Recognition of a helical surface on TsaB by a minibinder

A tryptophan, with its broad indole ring and hydrogen-bonding NH, stood out on the largely helical site studied here. It belonged to TsaB from Candidatus Gottesmanbacteria, the type 1 dimerization subunit of the tRNA (adenosine(37)-N6)-threonylcarbamoyltransferase complex. All structures and binding effects described were computed, and only experiments could confirm them.

Target sequence: MKSVILSIDTSDRMKSVITLDVEGRIEKLTVETPLRSGTAVLSGIESLLAKNSLKMGDITDIRVATGPGSYTGLRVGASIANTFSWLLKVPVNDEPIGTYVTQHHYPVQ

Starting binder, 72 residues: MRRRRRRRRREPPDDFLYFLVENPDMFRLILRLIRMVRNGKKEEYVKRIIKVFKERGRDEEAEEVFEEYRRL

Predicted starting complex, target first:
Amino acid sequence: MKSVILSIDTSDRMKSVITLDVEGRIEKLTVETPLRSGTAVLSGIESLLAKNSLKMGDITDIRVATGPGSYTGLRVGASIANTFSWLLKVPVNDEPIGTYVTQHHYPVQ
Amino acid sequence: MRRRRRRRRREPPDDFLYFLVENPDMFRLILRLIRMVRNGKKEEYVKRIIKVFKERGRDEEAEEVFEEYRRL
């Protein structure tokens, strides 16, 4: 089975980093999210998959940052990761399928 | 004691749907994600979300989810 690992890091307030790892070949996309726009992150994921001639269904694993970082930003990333895991039936952060990110590490500001 | 009333023999509640109920401001993002997946299960997923809100006595959120889905 071909490994396709999608990594989502929305811990920073101003930017999000999307990484696609296809059998060890890594491609990274940084998107600006100054208003914590999940739409921008989703568009970036779609673009990165298309660049690699991949579809959402080709994803085999998801990684998502759980902190430290922005409260709202981390929730956006978790929502995206959990939804993809639910829809595609792939693990998040190496947990069994059906286990979702519900805990985050926030810095005290 | 928590989960005793919700215990089901074969399929406990999906942790994702539980996460959604605790984070209702995220449902619009989630509906957008469902649209992106491009499969015949979109309505099924939306119905499951609505059902979870209704089971939790959150009928107003359930109606909002339905209306938002229709707009997408």

At the outset, target W86 lay among residues from the binder's first and third helices, while the second helix ran along a nonpolar surface that included target L42, I80, F84 and L87. Each mutant was made from, and compared with, the best design so far, and only predicted improvements were carried forward.

The first mutant, M36L, replaced a second-helix methionine that rested against target E46 and M56. Predicted affinity turned out lower. The mutant could not be placed reliably on the target; perhaps branched leucine lacked the reach and flexibility of methionine.

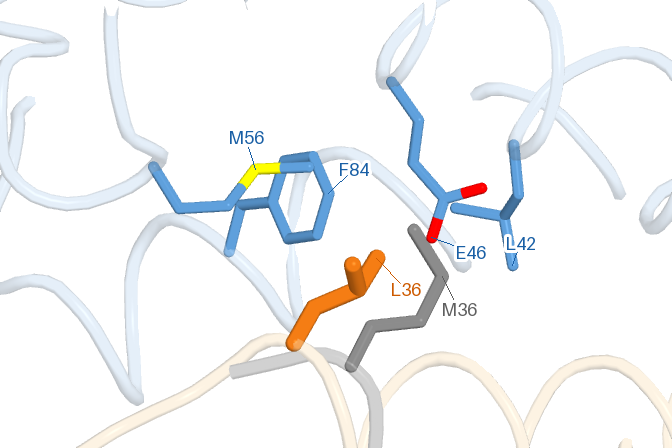
Binder mutation M36L near target L42, E46, M56 and F84, with the old side chain gray, the new one orange and target residues blue. In every panel, a dashed line is a polar contact in that particular model; the description keeps to bonds found in a majority of the models.

L33K changed a leucine on the same helix that touched target L42, T83 and F84. With this mutation, the modelled association seemed to deteriorate. No dependable binding arrangement emerged, plausibly because burying a charge among mostly nonpolar neighbours is costly.

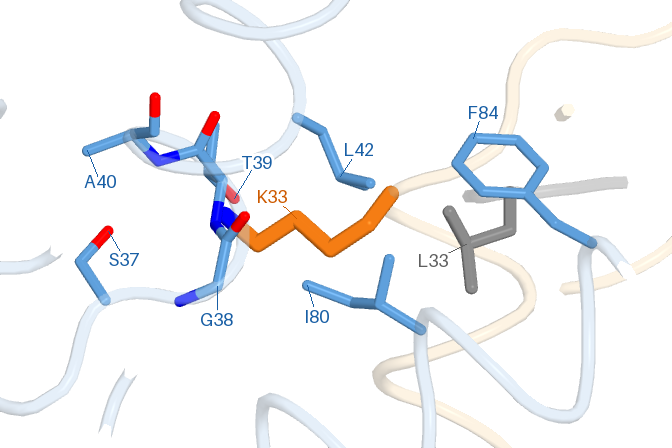
Binder mutation L33K, laid onto the earlier design's pose, near target L42, I80 and F84.

On the third helix, Y45L replaced a tyrosine lying against target W86 and L87. The mutation was a predicted setback for binding. The binder's position became uncertain, and leucine may have been a poor substitute for a flat ring beside the indole.

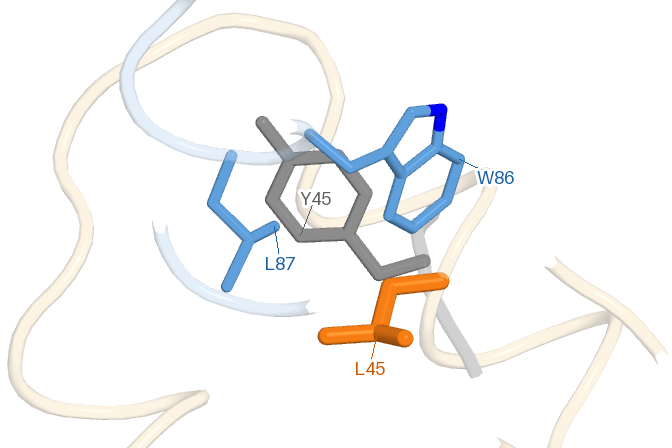
Binder mutation Y45L beside target W86 and L87.

The next mutant combined F16Y and L33I. The first-helix phenylalanine had touched target N82, T83, W86 and Y100, and the leucine target L42, T83 and F84. This binder was expected to bind about as tightly as the starting design. It shifted on the target, with I33 keeping the leucine's partners and Y16 retaining only target N82. The two effects could not be separated, and neither mutation was kept.

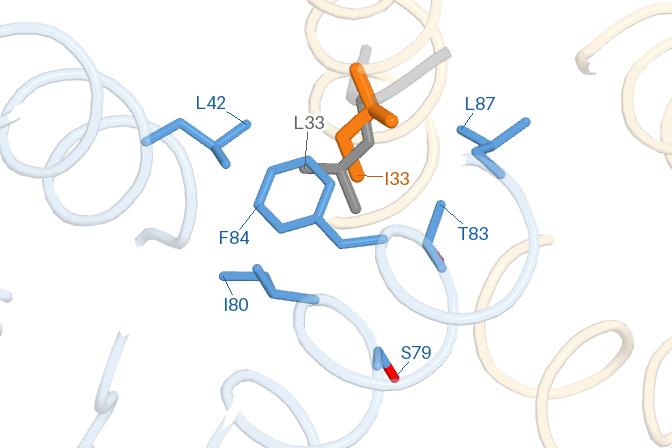
Binder mutation L33I among target L42, T83, F84 and their neighbours.

I49A shortened a third-helix isoleucine that touched target W86. Computed affinity fell. No trustworthy model of the complex resulted, but alanine's lone methyl group was probably too small to cover that side of the indole.

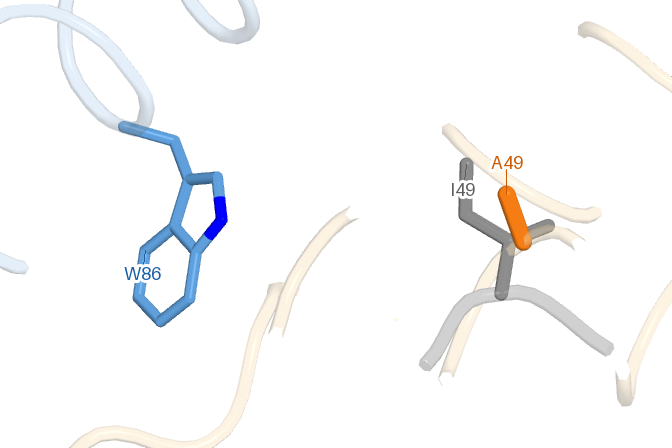
Binder mutation I49A beside target W86.

L17W enlarged a first-helix residue that leaned on target W86. The modelled association seemed to hold. The new ring still met W86, but the binder moved: its F16 and I49 left W86, while its P12, E44 and Y45 reached target Y100, W86 and T83, respectively. Gains and losses may have cancelled, and the leucine stayed.

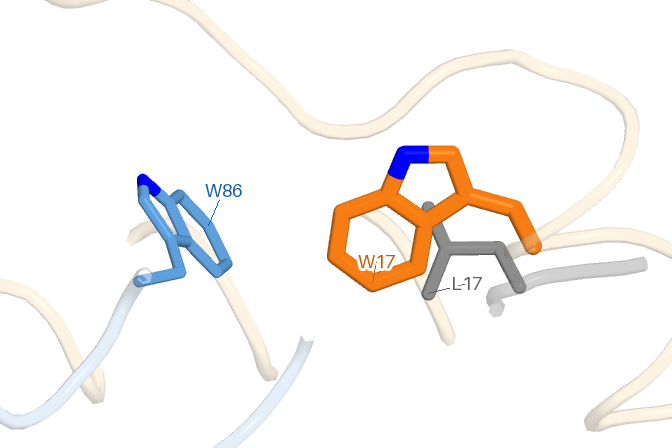
Binder mutation L17W beside target W86, with the old binder laid onto the new pose.

I30V removed one carbon from a second-helix side chain that sat against target T83. It was a large predicted improvement for binding, and this mutant became the best design so far. Valine still touched T83, while binder R32 now reached target T39, and binder L33 and V37 both reached target M56. The smaller side chain may have let the whole helix settle more snugly on the surface.

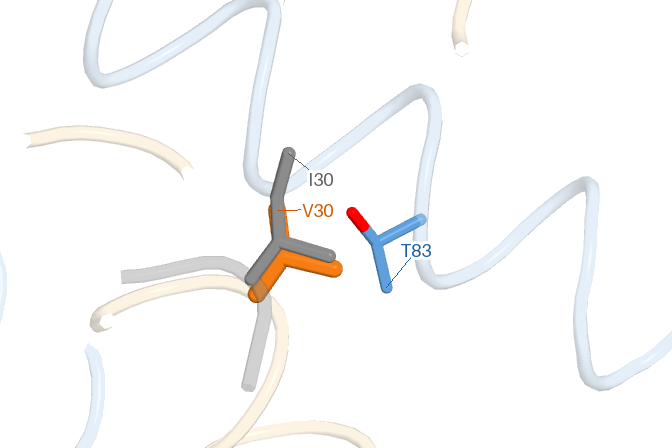
Binder mutation I30V beside target T83.

V30H then put a histidine in place of that valine, opposite target T83. This binder was expected to bind far less tightly. Its position on the target was poorly defined, which suggested that a bulky, polar ring did not fit where the two helices came close.

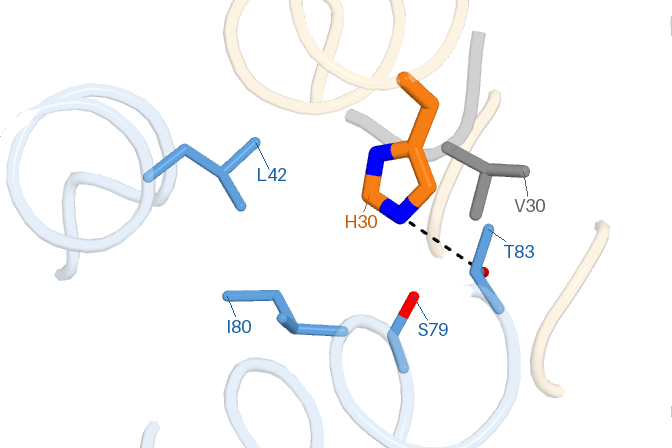
Binder mutation V30H near target L42, S79, I80 and T83.

P12A altered a proline, in the loop before the first helix, that had no lasting contact with the target. Predicted affinity was essentially unchanged. The alanine touched target W86, and binder F16 picked up target Q103, but these contacts apparently added little or were offset by a looser loop. The proline was retained.

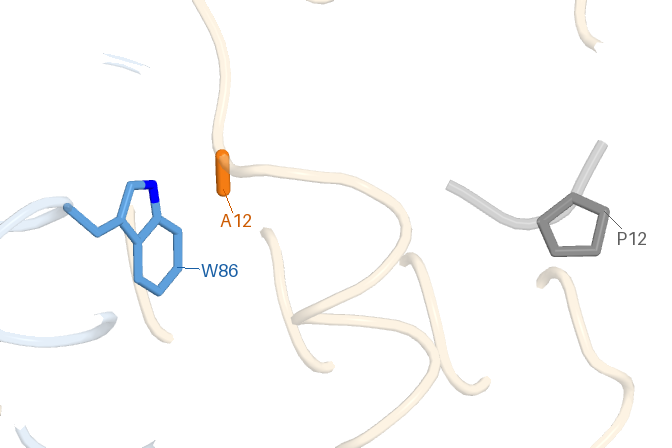
Binder mutation P12A beside target W86, with the old binder laid onto the new pose.

Another mutant paired L33I with Y45I. The leucine by now touched target L42, M56, I80, T83 and F84, and the tyrosine still lay on target W86 and L87. The computed association seemed to deteriorate sharply. I45 kept both partners, whereas I33 lost target M56 and I80 and gained L87. Binder R32 left target T39 for a hydrogen bond to S43 and a salt bridge with E46, and binder V37 reached target L88. Meanwhile, binder N23 lost its hydrogen bond to target R75, and binder M36 parted from target L42. The earlier Y45L result made the missing aromatic ring a suspect, although neither mutation could be blamed alone.

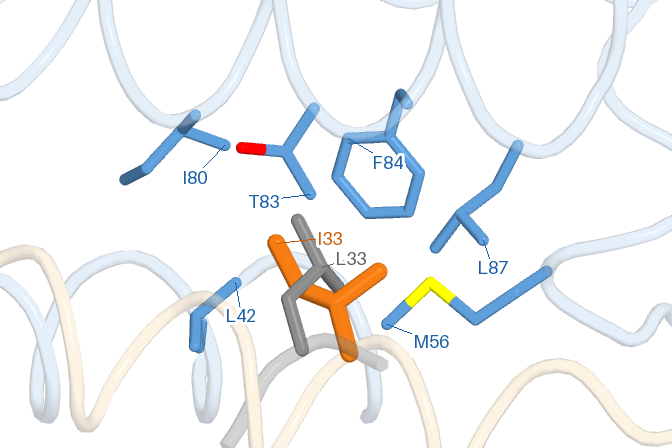
Binder mutation L33I among target L42, M56, I80, T83, F84 and L87.

R32Q and Y45A together replaced a second-helix arginine that lay along target T39 and L42, and the tyrosine beside target W86 and L87. The pair was a large predicted setback. No convincing bound arrangement was found. Both new side chains were shorter and probably left less surface to meet the target, though their shares in the loss were unknown.

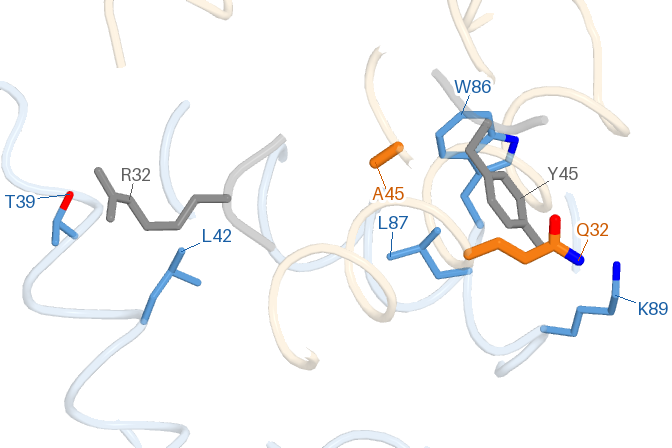
Binder mutations Y45A and R32Q, laid onto the earlier design's pose, near target T39, L42, W86 and L87.

Y45W put a larger aromatic ring where the tyrosine met target W86 and L87. The resulting binder was expected to bind less tightly. W45 touched W86 but not L87, and binder L17, R48 and I49 all lost contact with W86. The larger ring seemed to fit poorly among the side chains gathered there.

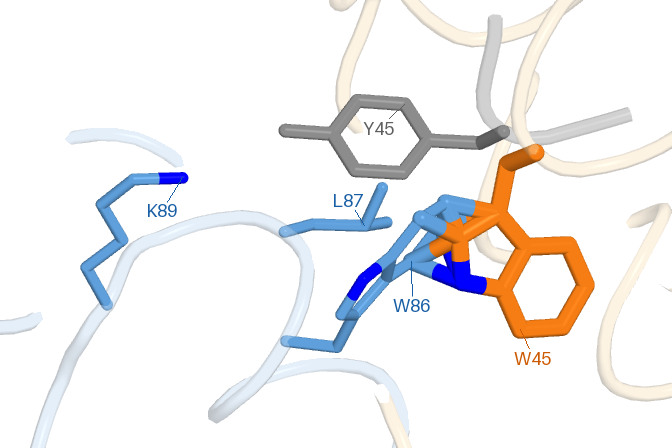
Binder mutation Y45W near target W86, L87 and K89.

M26H changed a methionine in the loop between the first two helices, where it touched target V76 and S79. Predicted affinity turned out higher, and the mutation joined I30V in the best design so far. Histidine kept both contacts, leaned on target R75 and formed a hydrogen bond to S79. A ring able both to pack and to pair with a hydroxyl probably suited this more polar part of the site.

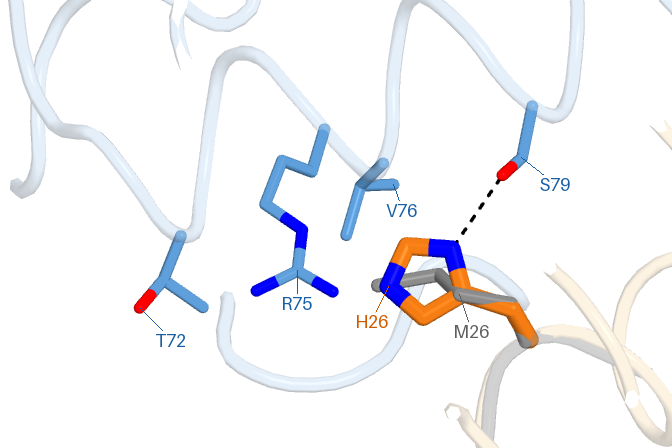
Binder mutation M26H near target T72, R75, V76 and S79.

E60D shortened a fourth-helix glutamate that made no consistent contact with the target. The modelled association seemed to weaken. Aspartate made none either, so the contacts did not explain the result, though its lower tendency to form a helix may have mattered.

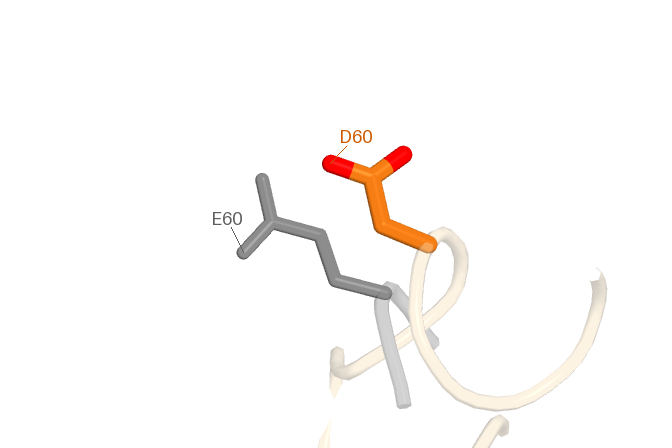
Binder mutation E60D, with no target residue close enough to be drawn.

Y45W was tried again, now alongside H26, with the tyrosine still resting on target W86 and L87. It was once more a predicted setback. This time the tryptophan kept both partners, so lost contacts could not account for both results. The size or shape of tyrosine may simply have matched this position better.

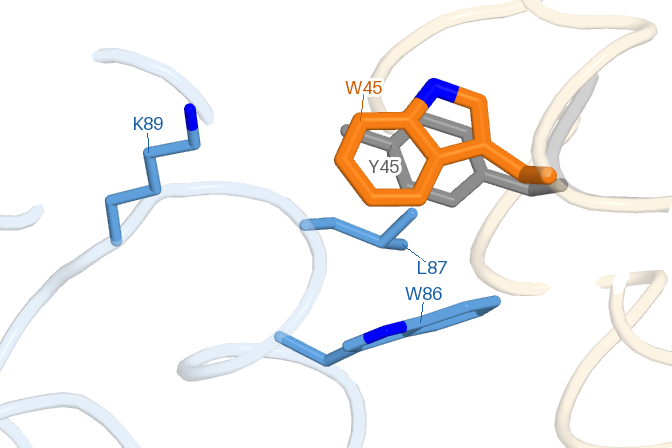
Binder mutation Y45W, in the design carrying H26, near target W86, L87 and K89.

P13A replaced a loop proline that, in this design, touched target W86 and Y100. This binder was expected to hold the target less tightly. Alanine reached only Y100, and it presumably gave up the proline's rigidity and contact with the indole while offering nothing in return.

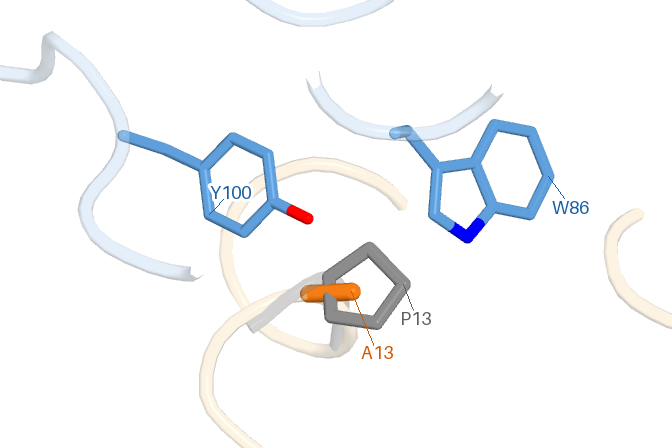
Binder mutation P13A beside target W86 and Y100.

L33I was next combined with R35K, also on the second helix. The leucine had touched target L42, M56, I80, T83 and F84, while the arginine had no regular partner on the target. Computed affinity rose, and both mutations entered the best design so far. I33 kept all the leucine's partners except M56, K35 stayed free of the target, and binder F19 gained target N82. A subtle adjustment of fit was possible, but the contacts gave no clear explanation and neither mutation had been tested alone.

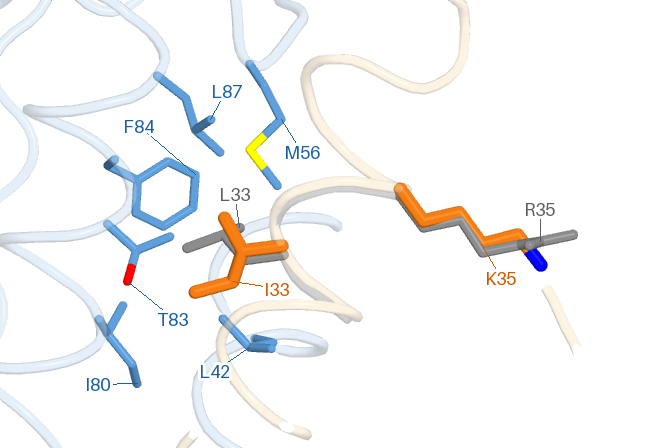
Binder mutations L33I and R35K, with target L42, M56, I80, T83, F84 and L87.

G40P and V52K changed a glycine in the loop after the second helix and a valine on the third, neither in steady contact with the target. The predicted association seemed to deteriorate. The new residues also stayed off the target, but binder R38 lost its contact with target L87, including a hydrogen bond to the backbone. A rigid proline nearby may have reshaped that loop, although the lysine could also have contributed.

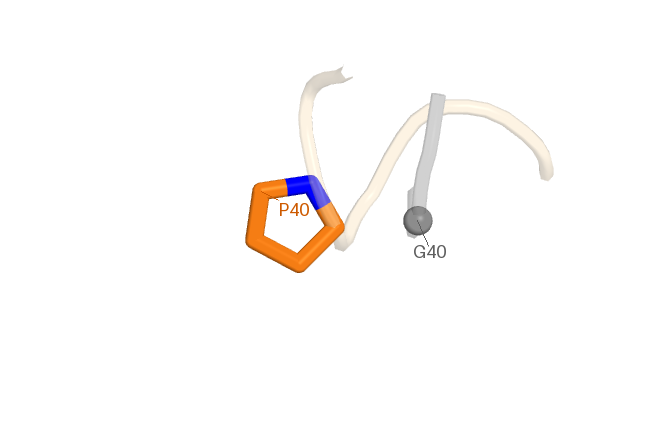
Binder mutation G40P, with no target residue near enough to be shown.

P13D and D15N both fell in the loop before the first helix. At this stage the proline had no persistent target contact, and the aspartate only grazed target G98 and Y100. Together they were a neutral change for predicted binding and were not kept. D13 lay against target W86 and hydrogen-bonded to it, while N15 touched target Y100 and hydrogen-bonded to the backbone of G98. These bonds may have done little more than replace bonds to water.

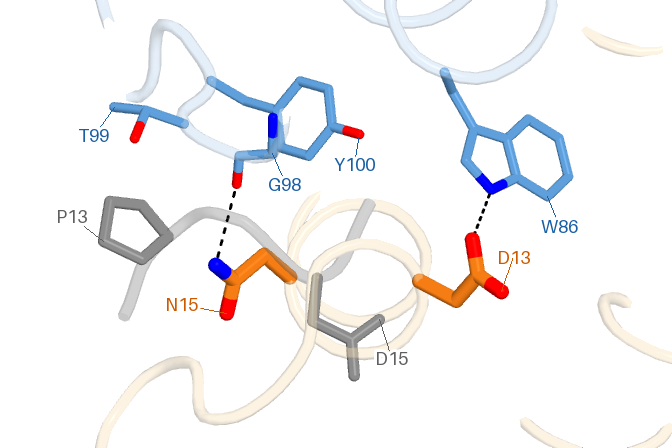
Binder mutations D15N and P13D near target W86, G98, T99 and Y100.

The best design overall carried M26H, I30V, L33I and R35K. It was predicted to bind far better than the starting binder, and its interface was modelled with confidence.

Final binder: MRRRRRRRRREPPDDFLYFLVENPDHFRLVLRIIKMVRNGKKEEYVKRIIKVFKERGRDEEAEEVFEEYRRL

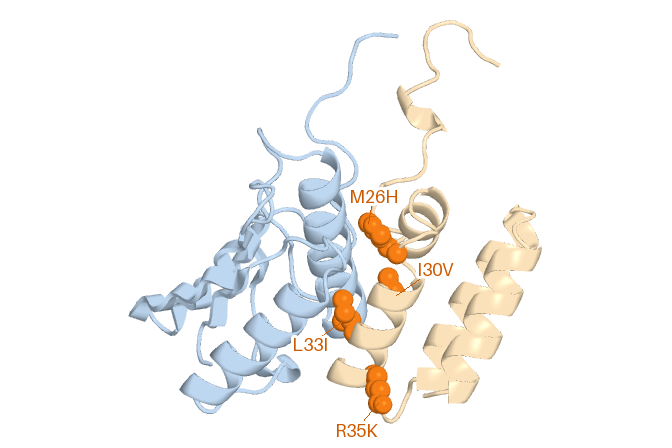
The whole final complex, with the target pale blue, the binder pale orange and the side chains that differ from the start as orange spheres.

The predictions favored a binder that surrounded target W86 with nonpolar and aromatic side chains, here F16, L17, Y45 and I49. Tyrosine at position 45 fared better than leucine or tryptophan, and isoleucine at 49 better than alanine. Along the second helix, binder L29, V30, I33, I34, M36 and V37 covered the surface formed by target L42, M56, I80, T83, F84 and L87. There the models preferred a small valine at position 30, leucine or isoleucine at 33, and methionine over leucine at 36. Hydrogen bonds flanked this core, from binder N23 to target R75, H26 to target S79, and R38 to the backbone of target L87, with histidine preferred to methionine at 26.

The same predictions argued against a charge at binder position 33, a bulky polar ring at 30 and the loss of the aromatic ring at 45. Extra contacts from the loop before the first helix brought no computed gain, and mutations away from the interface could still weaken predicted binding.